# Nanobody mutations against ThiS

The target is the sulfur carrier protein ThiS from a Hydrogenedentes bacterium.

Target sequence: MMTESITIIVNGESKTLAPETTLSMLLDDLGIDQQTTVALRNEEIVERAAFAQTKLEQGDTLELVAFVRGG

Starting nanobody, numbered sequentially along the chain: QVQLQESGGGSVQAGGSLRLSCVASGSISSIIATDWYRQAPGKQRELVAGIFSVGVAYYGDFVKGRFTISRDNAKNTVYLQMDSLKPEDTAVYYCAASFKGSISPDDPYWGHGTQVTVSS

In silico complex, binder last:
Amino acid sequence: MMTESITIIVNGESKTLAPETTLSMLLDDLGIDQQTTVALRNEEIVERAAFAQTKLEQGDTLELVAFVRGG
Amino acid sequence: QVQLQESGGGSVQAGGSLRLSCVASGSISSIIATDWYRQAPGKQRELVAGIFSVGVAYYGDFVKGRFTISRDNAKNTVYLQMDSLKPEDTAVYYCAASFKGSISPDDPYWGHGTQVTVSS
């Protein structure tokens, strides 16, 4: 049976995504500036250059941390 | 609610070392990452280093190789070891925490900062 969506954990919260969603696509959907984001996927840093090629999979765990540019 | 206390700042001559500490207390199980930032007068805050609660570290581009971030889970403390300090490292250094419960990252919770001054 085929599944039309995947479920991942982002910063401790469940999120349902279309199949074949990349990390870059997810960040765009969330309105997050990729230039200032550190991403940890399944306990491994994803380099920014790889965001567009990183296909998210069912059960992935993401931790996202944004850089801030002062107060 | 979380509290962050920085310590370890001070004055040192160029080439010296300092170790900054950030002690977290309160609802610390909600923390996903702890970062060190710095802000020099007239400049924006910039990321120095960070560490995820699972122990994976990351570093800002400008301080790579001279600074090391680490954590001691028994003491709920994150350290920034700063070696080979230069006058351009002079700044207020801030500890910051990022939390579970957000789909997108929000601004971190900030400590009060600790002054680091490097003299030539």

Every structure and binding effect here comes from computation rather than measurement.

## CDR2 and the target's strands

We begin by mutating the nanobody's phenylalanine 52 to lysine, serine 98 to isoleucine and isoleucine 103 to leucine. This variant is predicted to impair binding severely. In the parent, our best design so far, Phe52 of CDR2 rests on the target's Val38, Leu40, Glu63 and Val65. In CDR3, Ser98 grazes target Val65 and Ile103 meets target Leu30. The variant has no reliable pose, but a charged lysine on that largely nonpolar patch is a plausible cause. We keep the parent.

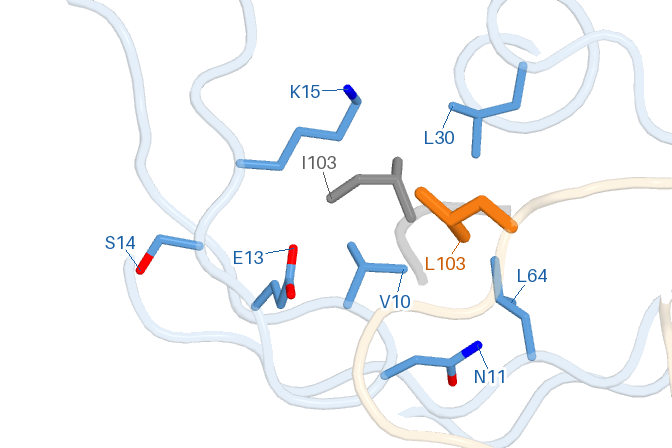
Isoleucine 103 to leucine near target Asn11, Leu30 and Leu64, with the old side chain gray, the new one orange and target residues blue. Throughout, dashed lines are the polar contacts of just the one model drawn; the text goes by what most predictions agree on, which may be fewer bonds.

Next come valine 56 to threonine and serine 98 to alanine, and the pair is inferior by the score. The binder's Thr56 still lies against target Leu40 and Ile45, while its Ala98 makes firmer contact with target Val65 than serine does. Threonine has valine's shape but brings a hydroxyl to greasy neighbors, which may be the cost. Neither mutation is kept.

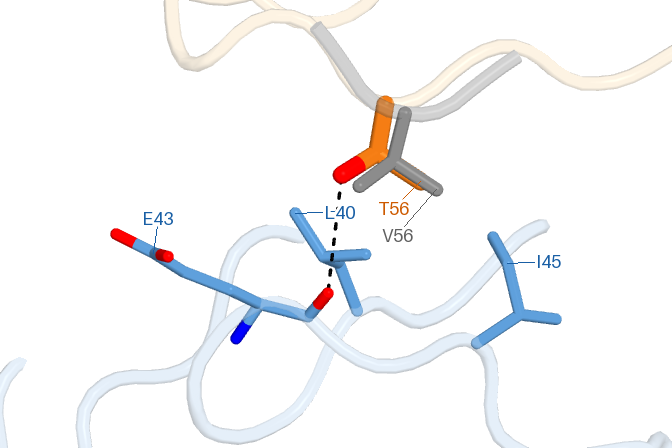
Valine 56 to threonine, with target Leu40, Glu43 and Ile45.

With isoleucine 32 to valine, alanine 33 to glycine and phenylalanine 52 to aspartate, the nanobody is far less likely to bind, by the model. In the parent's CDR1, Ile32 touches target Asn11 and Glu63, and Ala33 brushes target Val65. The variant cannot be placed with confidence. All three mutations remove nonpolar surface, and aspartate would also bring a negative charge near the target's Glu63.

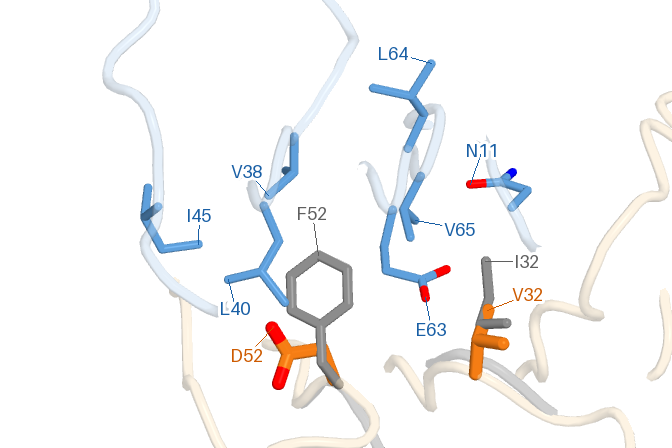
Phenylalanine 52 to aspartate and isoleucine 32 to valine, overlaid on the parent's pose with target Asn11, Leu40, Glu63 and Val65.

Now take phenylalanine 52 to leucine, serine 98 to arginine and serine 102 to lysine. The combination is predicted to be strongly deleterious, and no dependable pose emerges. Leucine keeps position 52 hydrophobic but lacks the ring's broad face. The two serines, which only skim target Val65 and Asn11 respectively, become long cations that may not fit.

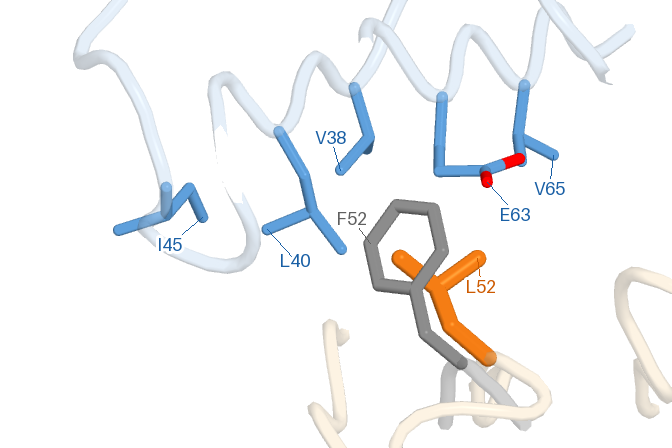
Phenylalanine 52 to leucine, with target Val38, Leu40, Ile45, Glu63 and Val65.

Isoleucine 32 to threonine, phenylalanine 52 to isoleucine and proline 108 to lysine are together predicted to destabilize the complex greatly. Again the pose is uncertain. Besides losing the ring, the binder becomes more polar beside target Asn11 and Glu63, and gives up the CDR3 proline that leans on target Val68. Any of these could contribute.

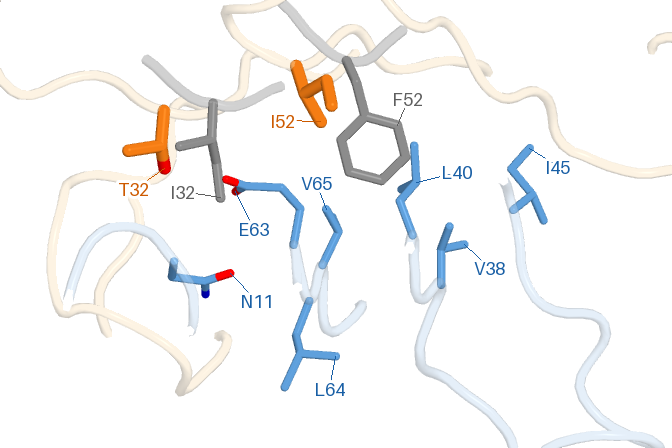
Phenylalanine 52 to isoleucine and isoleucine 32 to threonine, with target Asn11, Val38, Leu40, Glu63 and Val65.

The next variant carries phenylalanine 52 to methionine, serine 98 to glycine and aspartate 107 to glutamine. By the score it is far inferior, with no settled pose to inspect. In the parent, Ser98 and Asp107 have only glancing contacts, with target Val65 and Val68 respectively. That makes the lost ring the natural suspect, although glycine could also loosen CDR3.

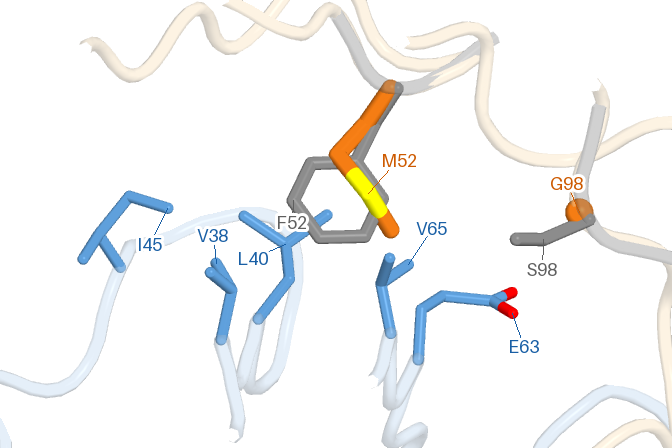
Phenylalanine 52 to methionine and serine 98 to glycine, superposed on the parent's pose with target Val38, Leu40, Glu63 and Val65.

## Position 58 and the CDR3 loop

Here we change tyrosine 58 to asparagine, glycine 101 to alanine and serine 102 to leucine. Predicted binding is badly impaired. The parent's Tyr58 covers target Val38, and its Gly101 forms a backbone-to-backbone hydrogen bond with target Asn11, which Ser102 also grazes. The variant yields no trustworthy pose. Asparagine would cover the valine poorly, and the added bulk might disturb CDR3.

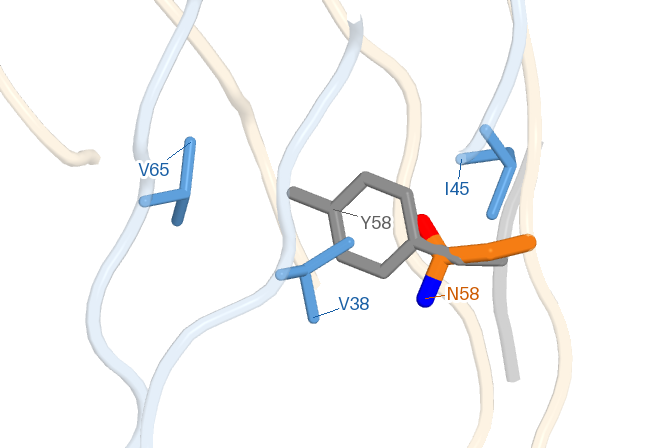
Tyrosine 58 to asparagine, with target Val38, Ile45 and Val65.

Aspartate 35 to threonine, glycine 101 to serine and serine 104 to glutamine are predicted to be neutral as a set. Binder positions 35 and 104 lose their faint contacts with target Val65 and Leu30. Ser101 gives up the hydrogen bond to target Asn11 and just reaches target Glu13. The binder's Ile32 also leaves Asn11, while its Phe52 picks up target Ile45. The links to Asn11 therefore look dispensable, or at least replaceable. The parent stays.

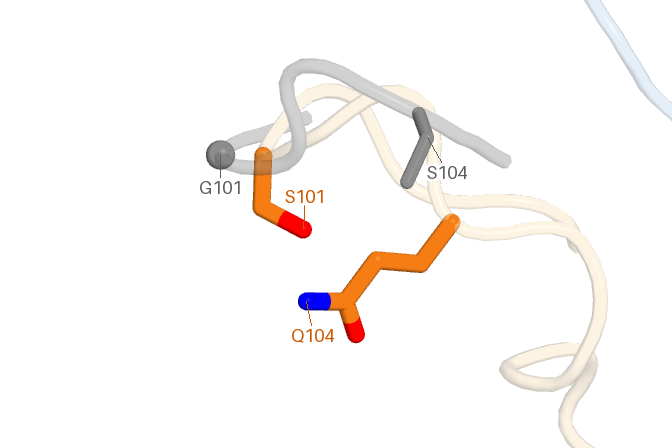
Serine 104 to glutamine and glycine 101 to serine, with the old binder laid onto the new pose and no target residue near enough to draw.

What about isoleucine 32 to asparagine, valine 56 to aspartate and isoleucine 103 to tyrosine? The model finds this variant much less likely to bind and gives it no clear pose. Aspartate would put a charge against target Leu40 and Ile45, a harsher version of the earlier threonine. The binder's contacts with target Asn11, Glu63 and Leu30 may change too, so the cause remains open.

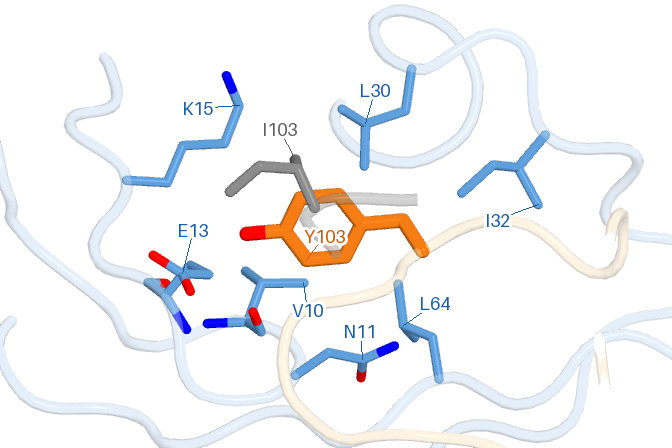
Isoleucine 103 to tyrosine, laid onto the parent's pose among target Val10, Asn11, Leu30, Ile32 and Leu64.

Pairing phenylalanine 52 to methionine with serine 102 to isoleucine is predicted to be highly deleterious. The pose is again unresolved. Both methionine variants fare badly with different companions, suggesting that a flexible chain cannot replace the flat ring over target Val38, Leu40 and Val65. A bulky residue near target Asn11 may add to the damage.

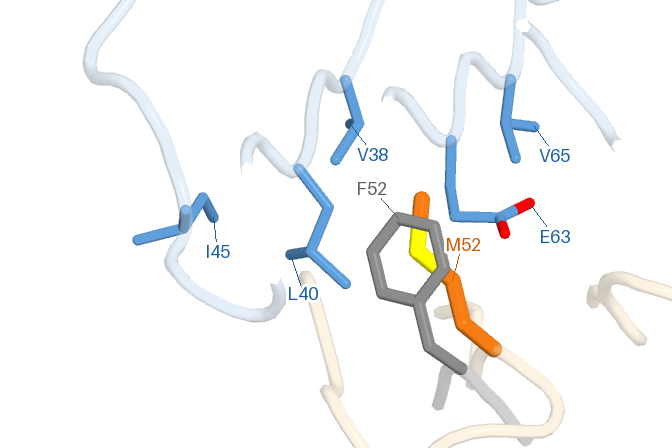
Phenylalanine 52 to methionine, with target Val38, Leu40, Ile45, Glu63 and Val65.

Tyrosine 58 to isoleucine with isoleucine 103 to glutamate gives a variant that is far inferior by the score. It has no convincing pose, so we reason from the parent. One mutation takes an aromatic ring off target Val38, and the other puts a carboxylate where a hydrocarbon meets target Leu30. Either could be costly.

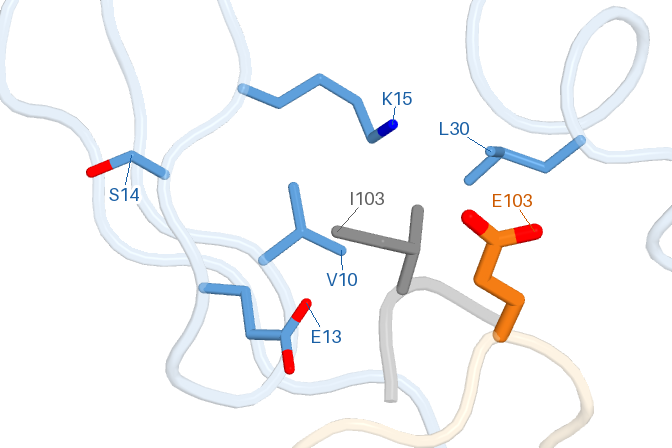
Isoleucine 103 to glutamate, with target Val10, Glu13, Lys15 and Leu30.

Now we combine tyrosine 58 to phenylalanine, lysine 100 to arginine and proline 108 to leucine. This is predicted to improve binding. The binder's Phe58 keeps target Val38 and adds Val65. Where Lys100 only brushes target Asn11, Arg100 forms a salt bridge with target Glu63. Leu108 touches target Ala66 and Val68 lightly, a looser contact than proline's, and the binder's Ile32 and Gly101 let go of Asn11. The salt bridge is an attractive explanation, though it is not isolated. This variant becomes the parent.

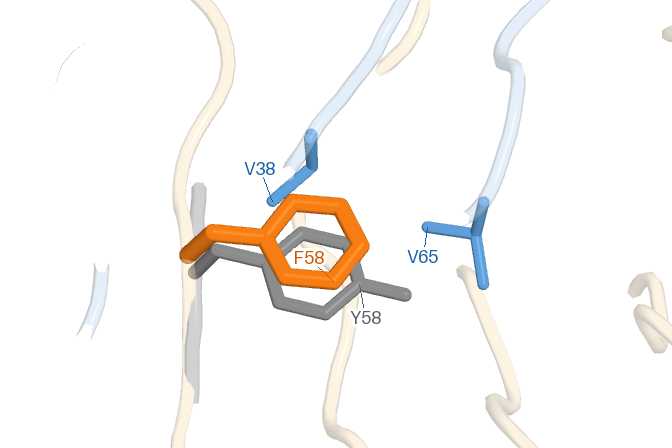
Tyrosine 58 to phenylalanine, with target Val38 and Val65.

From that parent, phenylalanine 58 to tyrosine, phenylalanine 99 to leucine and isoleucine 103 to tyrosine leave predicted binding essentially unchanged. The binder's Tyr58 keeps target Val38 but loses Val65, and position 99 has no lasting contact either way. Ile103 in this parent meets target Asn11, Ile32 and Leu64, and tyrosine trades Leu64 for Val10. Elsewhere, the binder's Phe52 gains target Ile45, Arg100 gains target Gly12, and Ser102 makes a backbone hydrogen bond to Asn11. Either ring seems acceptable at 58, and we retain the parent.

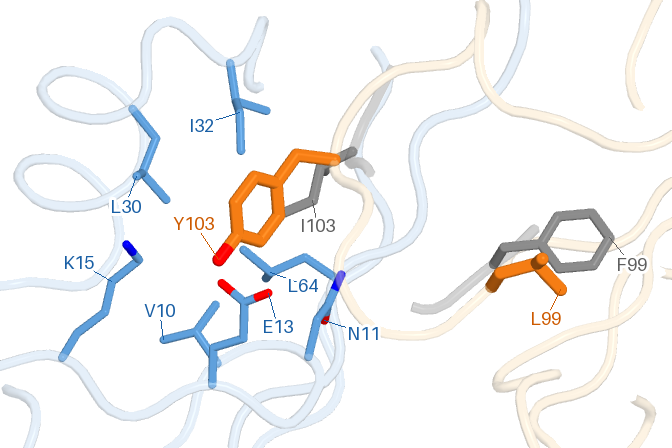
Isoleucine 103 to tyrosine and phenylalanine 99 to leucine, with target Val10, Asn11, Ile32 and Leu64.

## Around the target's Glu63, Leu64 and Val65

Phenylalanine 52 to tyrosine, serine 102 to aspartate and leucine 108 to proline are predicted to destabilize the complex markedly. Yet the binder's Tyr52 keeps the ring's contacts and adds hydrogen bonds to the backbone of target Val38 and Glu63. Its Asp102, replacing a serine with no steady partner, makes a backbone hydrogen bond to target Asn11, as does Gly101. Pro108 returns to target Val68 and binder Ile32 to target Glu63, while Ile103 loses target Leu64. These contacts, mostly gains, do not explain the result.

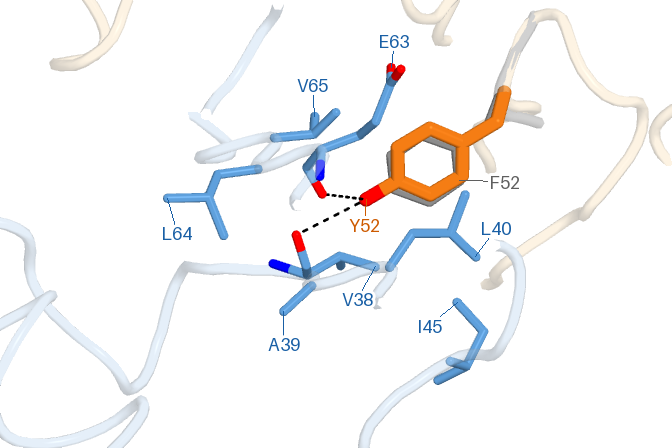
Phenylalanine 52 to tyrosine, with target Val38, Ala39, Leu40, Glu63 and Val65.

When phenylalanine 52 to tyrosine comes with serine 98 to leucine and serine 104 to aspartate, the variant is far less likely to bind, by the model. This time there is no credible pose. The parent's Ser98 already sits against target Val65, so leucine may crowd it, and Asp104 would place a charge near target Ala66.

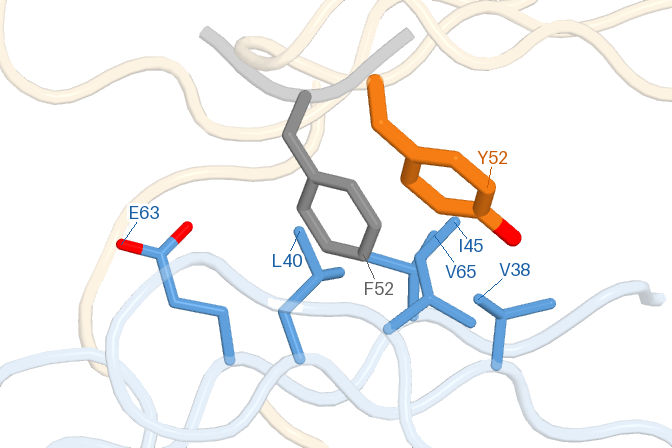
Phenylalanine 52 to tyrosine, with target Val38, Leu40, Ile45, Glu63 and Val65.

Consider isoleucine 32 to alanine, aspartate 35 to glutamate and isoleucine 103 to leucine. Together they are predicted to be beneficial. The binder's Ala32 only grazes target Val65, where isoleucine is in full contact. Its Glu35 lightly reaches target Val65, Ala66 and Phe67, whereas aspartate has no steady partner. Leu103 keeps target Ile32 and Leu64 but leaves Asn11. Meanwhile, the binder's Phe52 gains target Ile45, and its Pro105 gains target Thr36 and Phe67. Perhaps the nanobody settles more closely overall. All three mutations pass into the new parent.

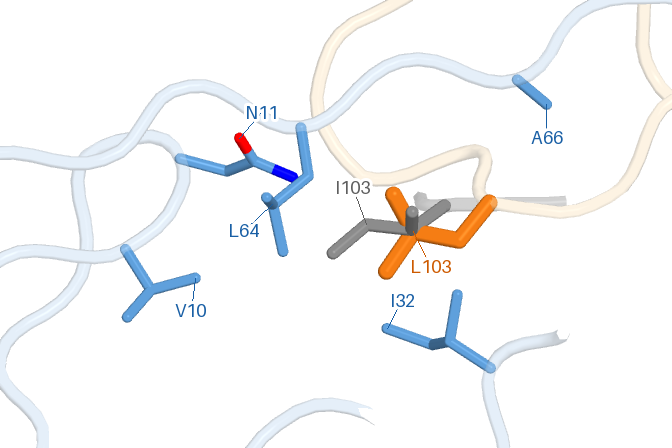
Isoleucine 103 to leucine, with target Val10, Asn11, Ile32, Leu64 and Ala66.

Phenylalanine 52 to tyrosine, now alongside alanine 57 to methionine, is predicted to impair binding heavily. The binder's Tyr52 again hydrogen bonds to the backbone of target Val38 and Glu63, but it loses Ile45. Met57 merely brushes target Ile45, as alanine does, and framework Tyr37 gains target Phe67. With so little changing at 57, and every Tyr52 variant faring badly, the hydroxyl is the likely culprit. Burying it may cost more than its hydrogen bonds repay.

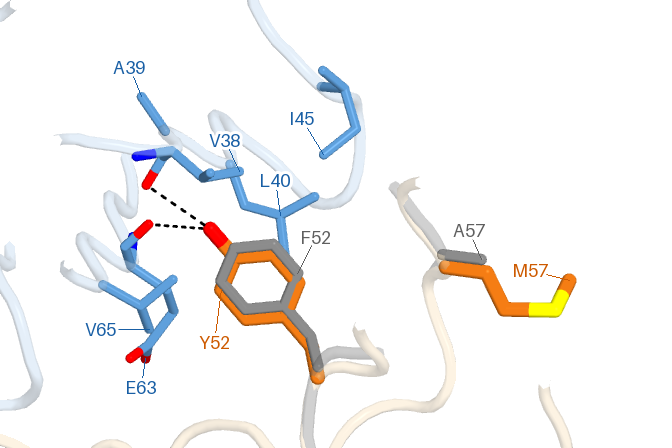
Phenylalanine 52 to tyrosine and alanine 57 to methionine, with target Val38, Leu40, Ile45, Glu63 and Val65.

Serine 98 to alanine with leucine 103 to valine is superior by the score. The binder's Ala98 keeps serine's contact with target Val65, now without a hydroxyl against that nonpolar side chain. Its Val103 holds target Ile32 but releases Leu64, so the gain is not simply more contact. Ala98 also appears in the earlier, inferior Thr56 variant, which points toward threonine as the problem there, although the parents differ. Both mutations are carried forward.

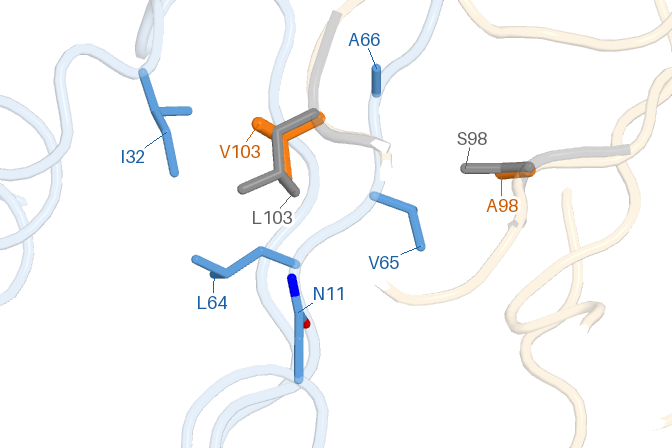
Leucine 103 to valine and serine 98 to alanine, with target Asn11, Ile32, Leu64, Val65 and Ala66.

## The whole interface

That variant is the best overall, far superior to the start by the score, and its interface is predicted with confidence. It differs from the start in carrying Ala32, Glu35, Phe58, Ala98, Arg100, Val103 and Leu108.

Final nanobody: QVQLQESGGGSVQAGGSLRLSCVASGSISSIAATEWYRQAPGKQRELVAGIFSVGVAFYGDFVKGRFTISRDNAKNTVYLQMDSLKPEDTAVYYCAAAFRGSVSPDDLYWGHGTQVTVSS

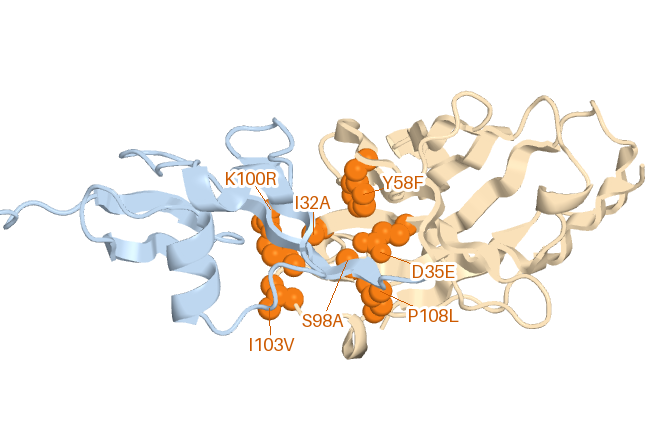
The final complex, with the target pale blue, the binder pale orange and side chains that differ from the start as orange spheres.

So what does ThiS want from a binder? The predictions favor hydrophobic cover for its Val38, Leu40, Ile45 and Val65. On the nanobody, that means phenylalanine at 52, nonpolar valine at 56 and an aromatic ring at 58. They also favor small alanines at 32, 33 and 98 beside the target's Glu63 and Val65, arginine at 100 to pair with Glu63, and a modest hydrophobe at 103 against the target's Ile32.

Other contacts come from residues never varied here. The binder's Pro105 lies against target Thr36, Ala66, Phe67 and Val68. In the framework, Leu47 meets target Phe67, Tyr37 and Trp110 meet target Val68, and Tyr37 and Gln44 hydrogen bond to the backbone of target Val68 and Gly71, respectively.

Above all, the predictions argue against replacing the binder's Phe52, even with tyrosine and its extra hydrogen bonds. More tentatively, they disfavor polar residues at 56, nonaromatic ones at 58, bulk at 98 or 102, and a negative charge at 103. Because the mutations always come in groups, each preference is an inference from the pattern across variants.